A binder for this lipocalin-like domain-containing protein from Flavobacteriaceae faces a mixed surface, with acidic and basic side chains interspersed among aromatic and aliphatic ones. It must cover nonpolar patches while finding partners for the polar groups it takes away from water. All structures and binding effects here are computed, and none has been tested by experiment.

The target sequence is: MKVWYCVFTVCLLLGCGSRVDPGALPQLNGYWEIEKVVFPDGSNKTYEVNTSIDFIEIKGQQGFRKKMQPQFDGTFNTSDDAEQFTVISVKNRLIMRYSNADNHWEETLVEITTDHFQVLSEDGVTYHYKRYEPLEMN

The starting 80-residue minibinder is: QELDRSRSFRRDEAERDAQREFLERKARAIVARILAENGDGGGVSRAAIRRYVQEMAPDMPPEKRQQLAAMVLRLLKKRQ

Predicted structure:
């Protein structure tokens, strides 16, 4: 029955992409810019430069994430709006669990490297971030 | 309603594409002008960038012009 082999192959493709070592979590520290968003239907949007970036600080498995706007002089505008998160491990997957007073949501960490990280949302959207290098003050 | 707002802190910023796309188009137009007038753009000063932004986006609020100028600088640096 070759049909069920095809189904098995598709499942393997979906399951193989989320091997993030907890030892990589400290690499989430720093500044990040959205690079690409892949929607469940396979379409995507790419971003080359944005007015807003994300700052992440993580200590152990607890952290926060907030928006910042890089300014032309190399400084950042920011607000007090920060999202707290906890990283939990479920069946060898690392999940970022965000919460605020009214609700919570989760993203699965798919990849963390020095220069990129990827998360998969509950809605099946994959977000690709690249590391942002702050503008130099001259 | 409150769920949508809370969930949207990061995702809705990425999905507010129309405003970002407008600024990005302006930034790319300015970069194209800079390259046409200055060759590779590698020696273009921050002061020159501000002048191009003021000339090409004169009606834009100052805060938005700062953001636009930062985008122009970053696009020029990516060509290096």
């Amino acid at each position: 029955m070759k049909v069920w082999y095809c189904v098995f192959t598709v499942c393997l493709l979906l399951g193989c992409g989320s091997r993030v070592d907890p030892g990589a979590l400290p690499q989430l520290n720093g500044y990040w810019e959205i690079e690409k968003v892949v929607f469940p239907d396979g379409s995507n949007k790419t971003y080359e430069v944005n007015t807003s970036i994300d700052f992440i600080e993580i200590k152990g498995q607890q952290g926060f994430r907030k928006k910042m706007q890089p300014q032309f002089d190399g400084t950042f505008n920011t607000s007090d709006d920060a999202e707290q998160f906890t990283v939990i491990s479920v069946k060898n997957r690392l999940i970022m669990r965000y919460s605020n007073a009214d609700n919570h949501w989760e993203e699965t960490l798919v990849e963390i490297t020095t220069d990129h990280f990827q998360v998969l949302s509950e809605d099946g959207v994959t977000y690709h971030y690249k590391r942002y290098e702050p503008l130099e003050m001259n | 309603q409150e769920l949508d707002r809370s969930r949207s802190f990061r995702r809705d910023e990425a999905e507010r594409d129309a405003q970002r796309e407008f600024l990005e188009r302006k930034a790319r137009a300015i970069v194209a002008r800079i390259l046409a007038e200055n060759g590779d753009g590698g020696g273009v000063s921050r002061a020159a960038i501000r002048r191009y932004v003021q000339e090409m986006a004169p009606d834009m609020p100052p805060e938005k012009r700062q953001q636009l100028a930062a985008m122009v600088l970053r696009l020029l640096k990516k060509r290096q």

Every swap is made in the binder, on the best design so far, called the template.

Is the Phe9 to Lys mutant expected to keep, gain or lose binding?

Result: It is expected to keep it, so the template stays. In the binder's loop, Phe9 rests against target Lys67 and Glu83, whereas lysine only grazes target Glu83 and Trp105. The binder shifts, losing its Arg10 salt bridge to target Glu107 but gaining a hydrogen bond from Gln67 to target Gln69, which may compensate.

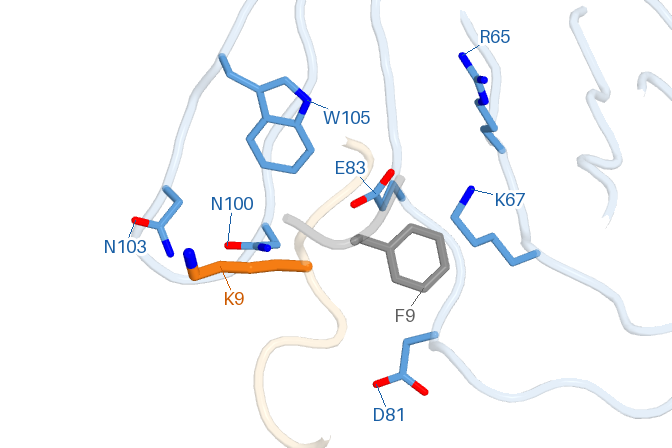
Phe9 to Lys near target Lys67, Glu83 and Trp105, with the old side chain gray, the new one orange and target residues blue. Here and below, any dashes link polar atoms that lie close in one sampled model; the text goes by what most predictions agree on, which may be fewer bonds.

Is the Glu2 to Asn mutant predicted to bind more weakly than the template, or more strongly?

Result: Probably neither, and the swap is set aside. Neither side chain makes a lasting target contact from this spot in helix 1.

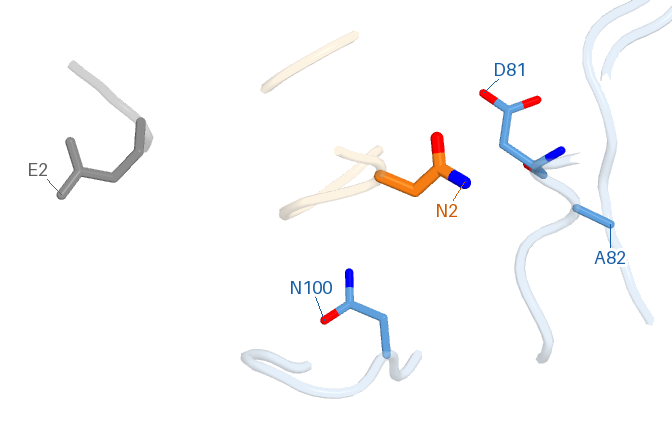
Glu2 to Asn with target Asp81, Ala82 and Asn100, the old binder laid onto the new pose.

Is the Arg74 to Leu mutant worth pursuing?

Result: Not for binding, which is predicted to be unchanged. Leucine keeps this helix 4 position against target Val49 and Leu135, but gives up target Tyr132 and the salt bridge to target Glu33. Binder Lys78 now pairs with that glutamate, perhaps covering the loss.

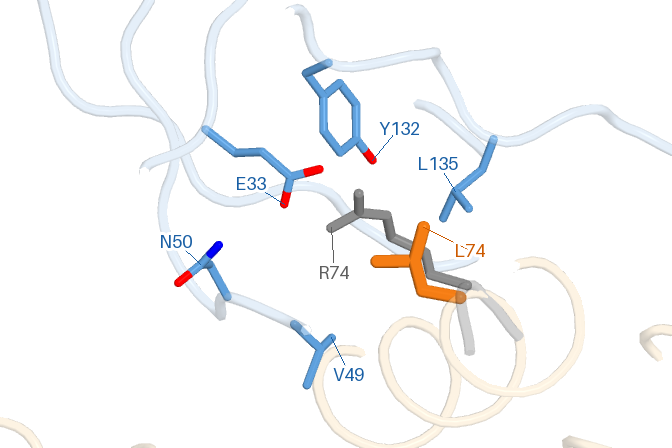
Arg74 to Leu among target Glu33, Val49, Tyr132 and Leu135.

Is complex formation favoured or disfavoured by Ala69 to Thr?

Result: Disfavoured in the prediction, so alanine stays. Its methyl group on helix 4 lies against target Phe72. A branched, partly polar threonine may crowd that ring, although the mutant has no reliable placement to inspect.

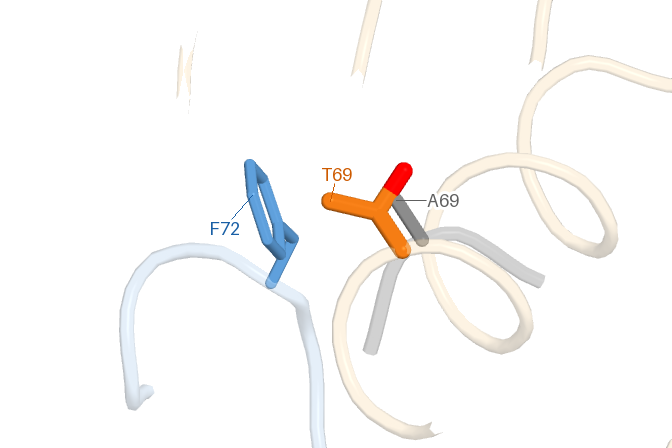
Ala69 to Thr beside target Phe72, the mutant laid onto the template's pose.

With Arg11 to Gly, Arg20 to Asn and Glu24 to Arg, is binding expected to hold, rise or fall?

Result: It is predicted to rise, and this mutant becomes the template. In the loop, glycine gives up contact with target Tyr127 and a salt bridge to target Glu107. On helix 2, Asn20 hydrogen-bonds to target Thr51, where arginine lay against target Tyr47 and Asn50. Arg24 replaces an acid that sat near target Glu48; it reaches target Tyr47 and hydrogen-bonds to target Asn50 and the Val49 backbone. Less repulsion and new hydrogen bonds plausibly help, but no single swap can be credited.

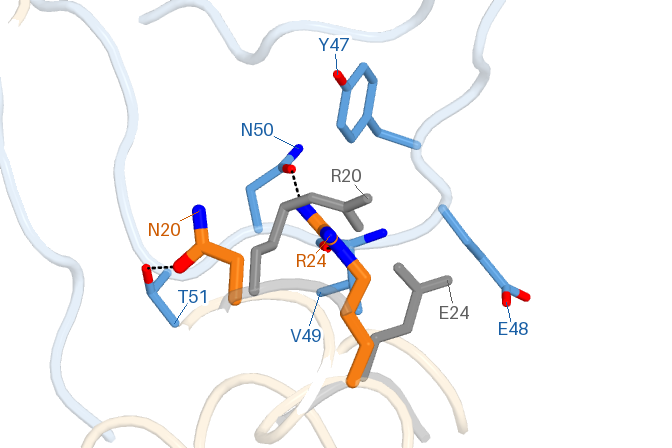
Arg20 to Asn and Glu24 to Arg along target Tyr47 through Thr51.

Would Leu3 to Pro, Asn20 to Arg and Ala69 to Val together weaken or strengthen predicted binding?

Result: They are expected to weaken it greatly, and all are dropped. No dependable complex emerges. Leu3 has no steady target contact, though proline could disturb helix 1. Arginine replaces the asparagine bonded to target Thr51, and valine adds bulk beside target Phe72. The valine recalls the earlier threonine, but the swaps cannot be separated.

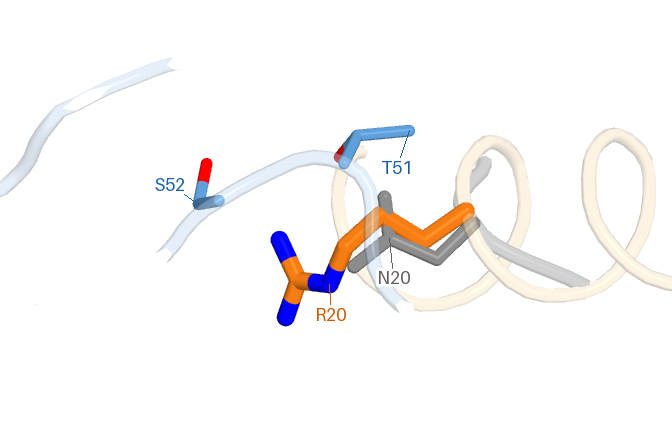
Asn20 to Arg near target Thr51 and Ser52, the mutant laid onto the template's pose.

Is the Leu23 to Tyr mutant worth taking further?

Result: Not for binding, as no change is predicted. Both side chains touch target Thr51 from helix 2, and the larger ring finds no additional partner.

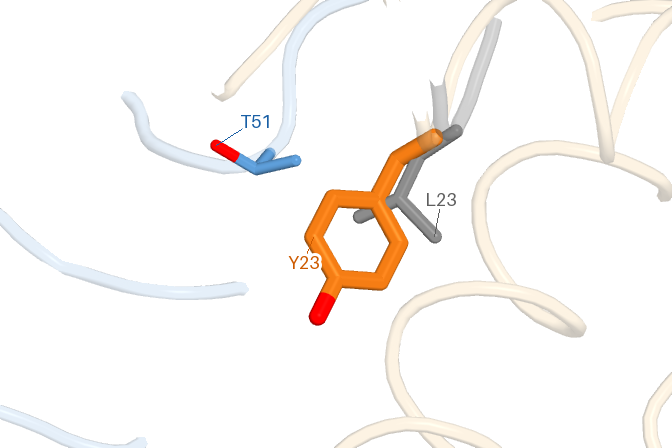
Leu23 to Tyr beside target Thr51.

Does Met71 to Leu favour or disfavour the complex?

Result: Neither, by prediction, so methionine stays. Both nonpolar side chains cover target Val49 and Thr51 from helix 4. Leucine also meets target Asn50, with no evident benefit.

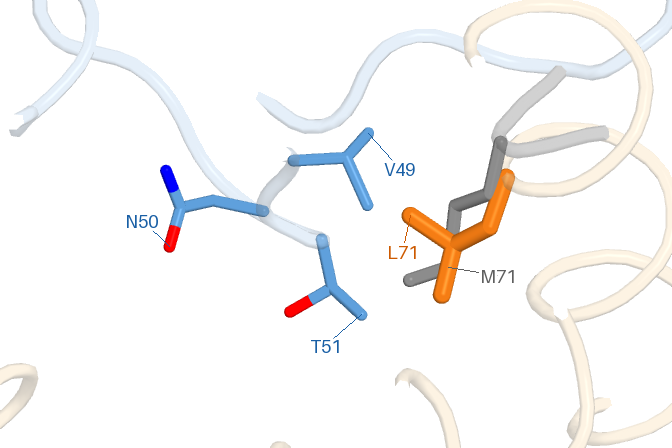
Met71 to Leu against target Val49, Asn50 and Thr51.

Is the Glu63 to Asp mutant predicted to keep, gain or lose binding?

Result: It is likely to keep it, and the template stands. The shorter acid on helix 4 loses a hydrogen bond to target Asn77 and only brushes target Gln71. A salt bridge from binder Arg28 to target Glu48 returns, possibly offsetting this.

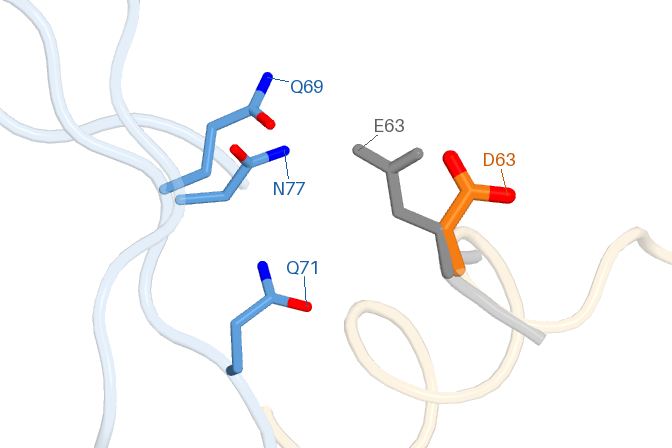
Glu63 to Asp near target Gln69, Gln71 and Asn77.

Is the Glu2 to Arg mutant expected to be a weaker or a stronger binder?

Result: Probably about equal, so it is not adopted. Even with its charge reversed, this position has no steady partner on the target.

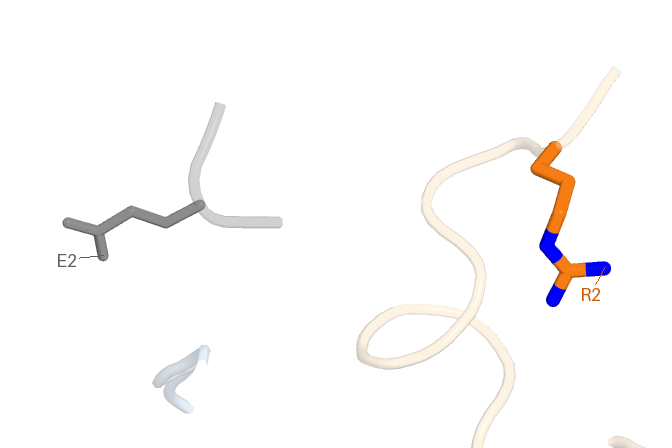
Glu2 to Arg, the old binder laid onto the new pose, with no target residue close enough to draw.

Does the Leu23 to Thr mutant merit pursuit?

Result: Not for binding, which is modelled as unchanged. The binder shifts, yet threonine still touches target Thr51. As with tyrosine, this contact seems undemanding about size and polarity.

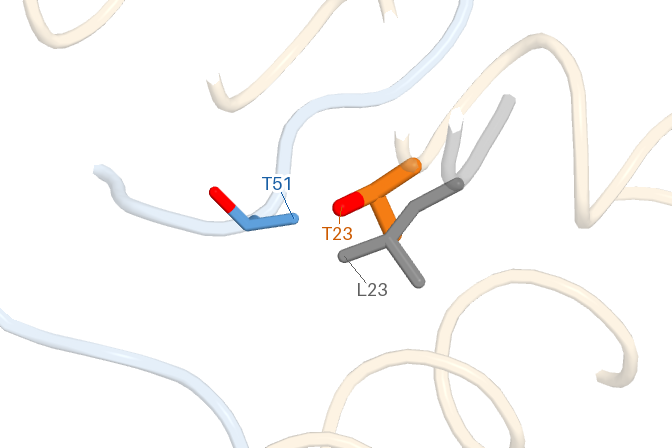
Leu23 to Thr next to target Thr51.

Is association favoured or disfavoured by Arg50 to Leu?

Result: It is predicted to be unaffected, and arginine stays. Both residues lie against target Phe72 from helix 3, suggesting that the ring needs no positive charge here.

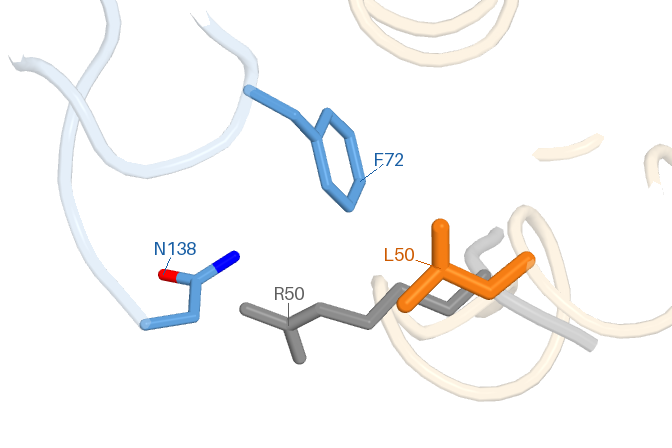
Arg50 to Leu with target Phe72 and Asn138.

Is Arg50 to Glu expected to preserve, improve or reduce binding?

Result: It likely preserves it, leaving the template as it is. Glutamate also touches target Phe72, so the aliphatic stretch shared by all three residues may be enough. Elsewhere, binder Arg10 trades target Glu107 for target Asp123.

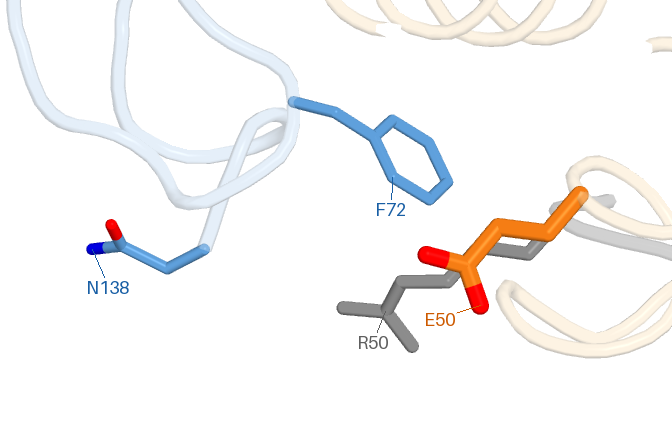
Arg50 to Glu with target Phe72 and Asn138.

Is a mutant with Glu2 to Phe, Arg46 to Phe and Gln67 to Arg predicted to bind more weakly or more strongly?

Result: More weakly, according to the prediction, so it is discarded. Its placement is uncertain. In the template, Arg46 on helix 3 hydrogen-bonds to the backbone of target Phe72 and Glu136, which a phenyl ring cannot do. Gln67 on helix 4 hydrogen-bonds to target Gln69. These swaps are likelier culprits than the one at the uninvolved position 2, but neither is isolated.

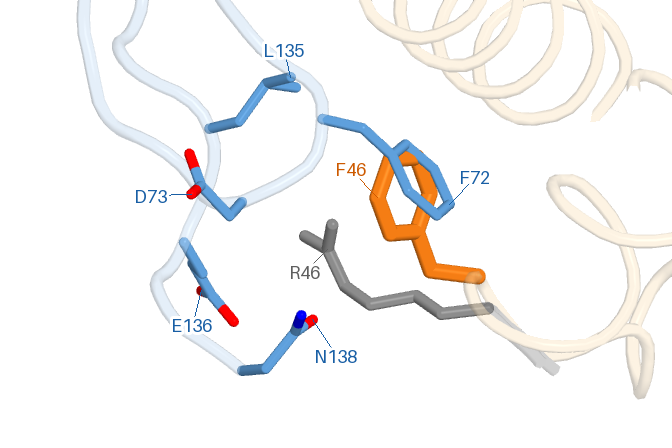
Arg46 to Phe near target Phe72, Glu136 and Asn138, the mutant laid onto the template's pose.

Is the Asp17 to Met mutant worth keeping?

Result: Not for binding, which is computed to be unchanged. This loop position exchanges a salt bridge to target Lys45 for nonpolar contact with target Ile34 and Tyr47, apparently an even trade.

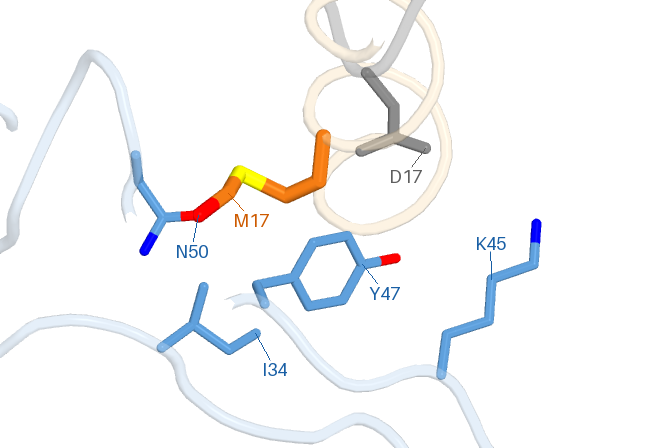
Asp17 to Met among target Ile34, Lys45 and Tyr47.

Is the complex favoured or disfavoured by Gln66 to Ser?

Result: Strongly favoured in the prediction, making this the new template. On helix 4, glutamine hydrogen-bonds to the backbone of target Phe72. Serine keeps that link, adds a backbone-to-backbone bond there, and both touches and hydrogen-bonds to target Gln71. Its small size probably lets the helix settle closer. As the binder shifts, Ala70 meets target Gln71 and Gln67 bonds to the target's Thr51 backbone, while Asp17 loses target Lys45.

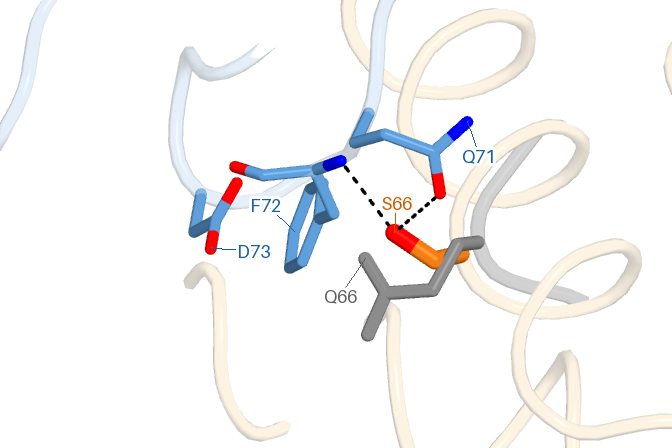
Gln66 to Ser beside target Gln71, Phe72 and Asp73.

Is the Gln19 to Tyr mutant expected to keep, gain or lose binding?

Result: It is predicted to gain, and becomes the template. Neither residue makes steady target contact from helix 2, so direct contacts do not explain this. Binder Asp12 now touches target Ile34 and binder Arg79 pairs with target Glu48, hinting at an indirect effect.

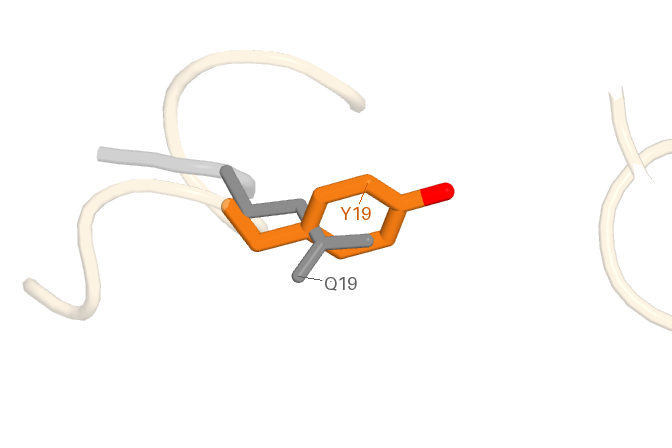
Gln19 to Tyr, with no target residue close enough to draw.

Would Phe9 to Lys, Arg10 to Ile and Asp12 to Met together make predicted binding weaker or stronger?

Result: Much weaker, as modelled, so none is kept. In this template, Phe9 nestles among target Arg65, Lys66, Lys67, Ala82 and Glu83. Arg10 lies against target Trp105, and Asp12 hydrogen-bonds to target Tyr47. All three replacements lose steady contact, the binder shifts, and its Glu15 leaves target Tyr47, Asn50 and Thr51. Lys9 alone was tolerated earlier, when the loop sat differently, so it cannot be singled out.

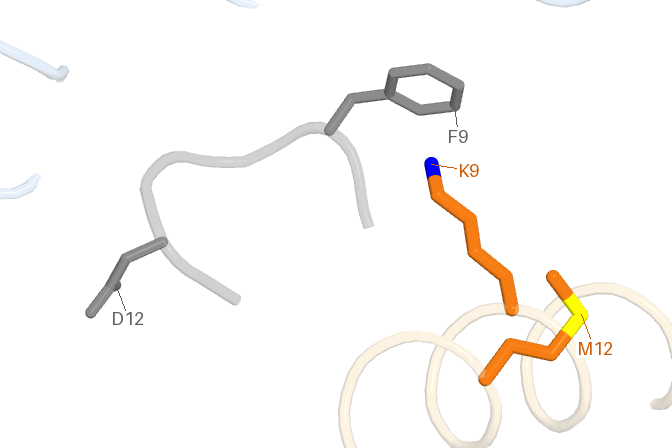
Phe9 to Lys and Asp12 to Met, the old binder laid onto the new pose, with no target residue close enough to draw.

Is a mutant with Arg46 to Val, Ser66 to Trp and Ala69 to Met worth pursuing?

Result: No, it is predicted to bind far worse, and no credible placement is found. All three positions border target Phe72. Valine cannot supply arginine's side-chain hydrogen bonds, while tryptophan and methionine add bulk where small residues sat. Crowding and lost bonds may both contribute.

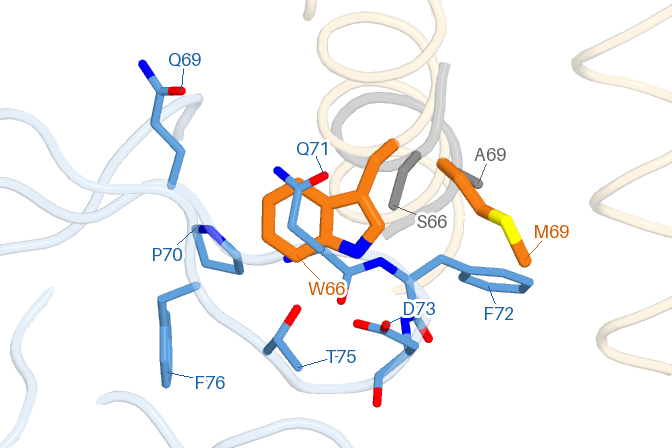
Ser66 to Trp and Ala69 to Met near target Gln71 and Phe72, the mutant laid onto the template's pose.

The best design carries Arg11 to Gly, Gln19 to Tyr, Arg20 to Asn, Glu24 to Arg and Gln66 to Ser. It is predicted to bind far better than the start, through a confidently modelled interface.

Its sequence is: QELDRSRSFRGDEAERDAYNEFLRRKARAIVARILAENGDGGGVSRAAIRRYVQEMAPDMPPEKRSQLAAMVLRLLKKRQ

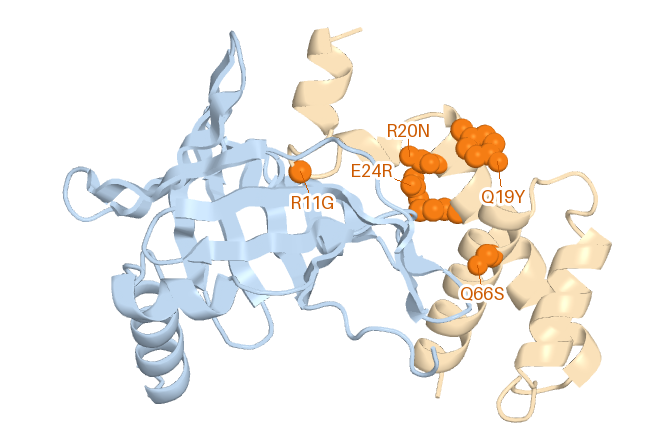
The final complex, with the target pale blue, the binder pale orange and the changed side chains as orange spheres.

The predictions favour a close fit around target Gln71 and Phe72, with a small hydrogen-bonding serine at binder position 66 and alanine at 69. Binder Arg46 bonds to the nearby target backbone, and Ile49 and Leu73 help enclose the ring. Along target Tyr47 to Thr51, the favoured combination offers hydrophobic cover from binder Met71 and Leu75, with Asn20 and Arg24 alongside and Gly11 in the loop. Binder Arg74, Lys78 and Arg79 supply positive charge to target Glu33 and Glu48. Binder Tyr19 is preferred for reasons that remain unclear, while positions 2, 23 and 50 tolerate varied side chains.

The models argue against enlarging Ala69. With less certainty, since the evidence comes from combined swaps, they also discourage bulk at 66, a nonpolar residue at 46, an acid at 24 near target Glu48, and replacing the binder's Phe9, Arg10 and Asp12 together.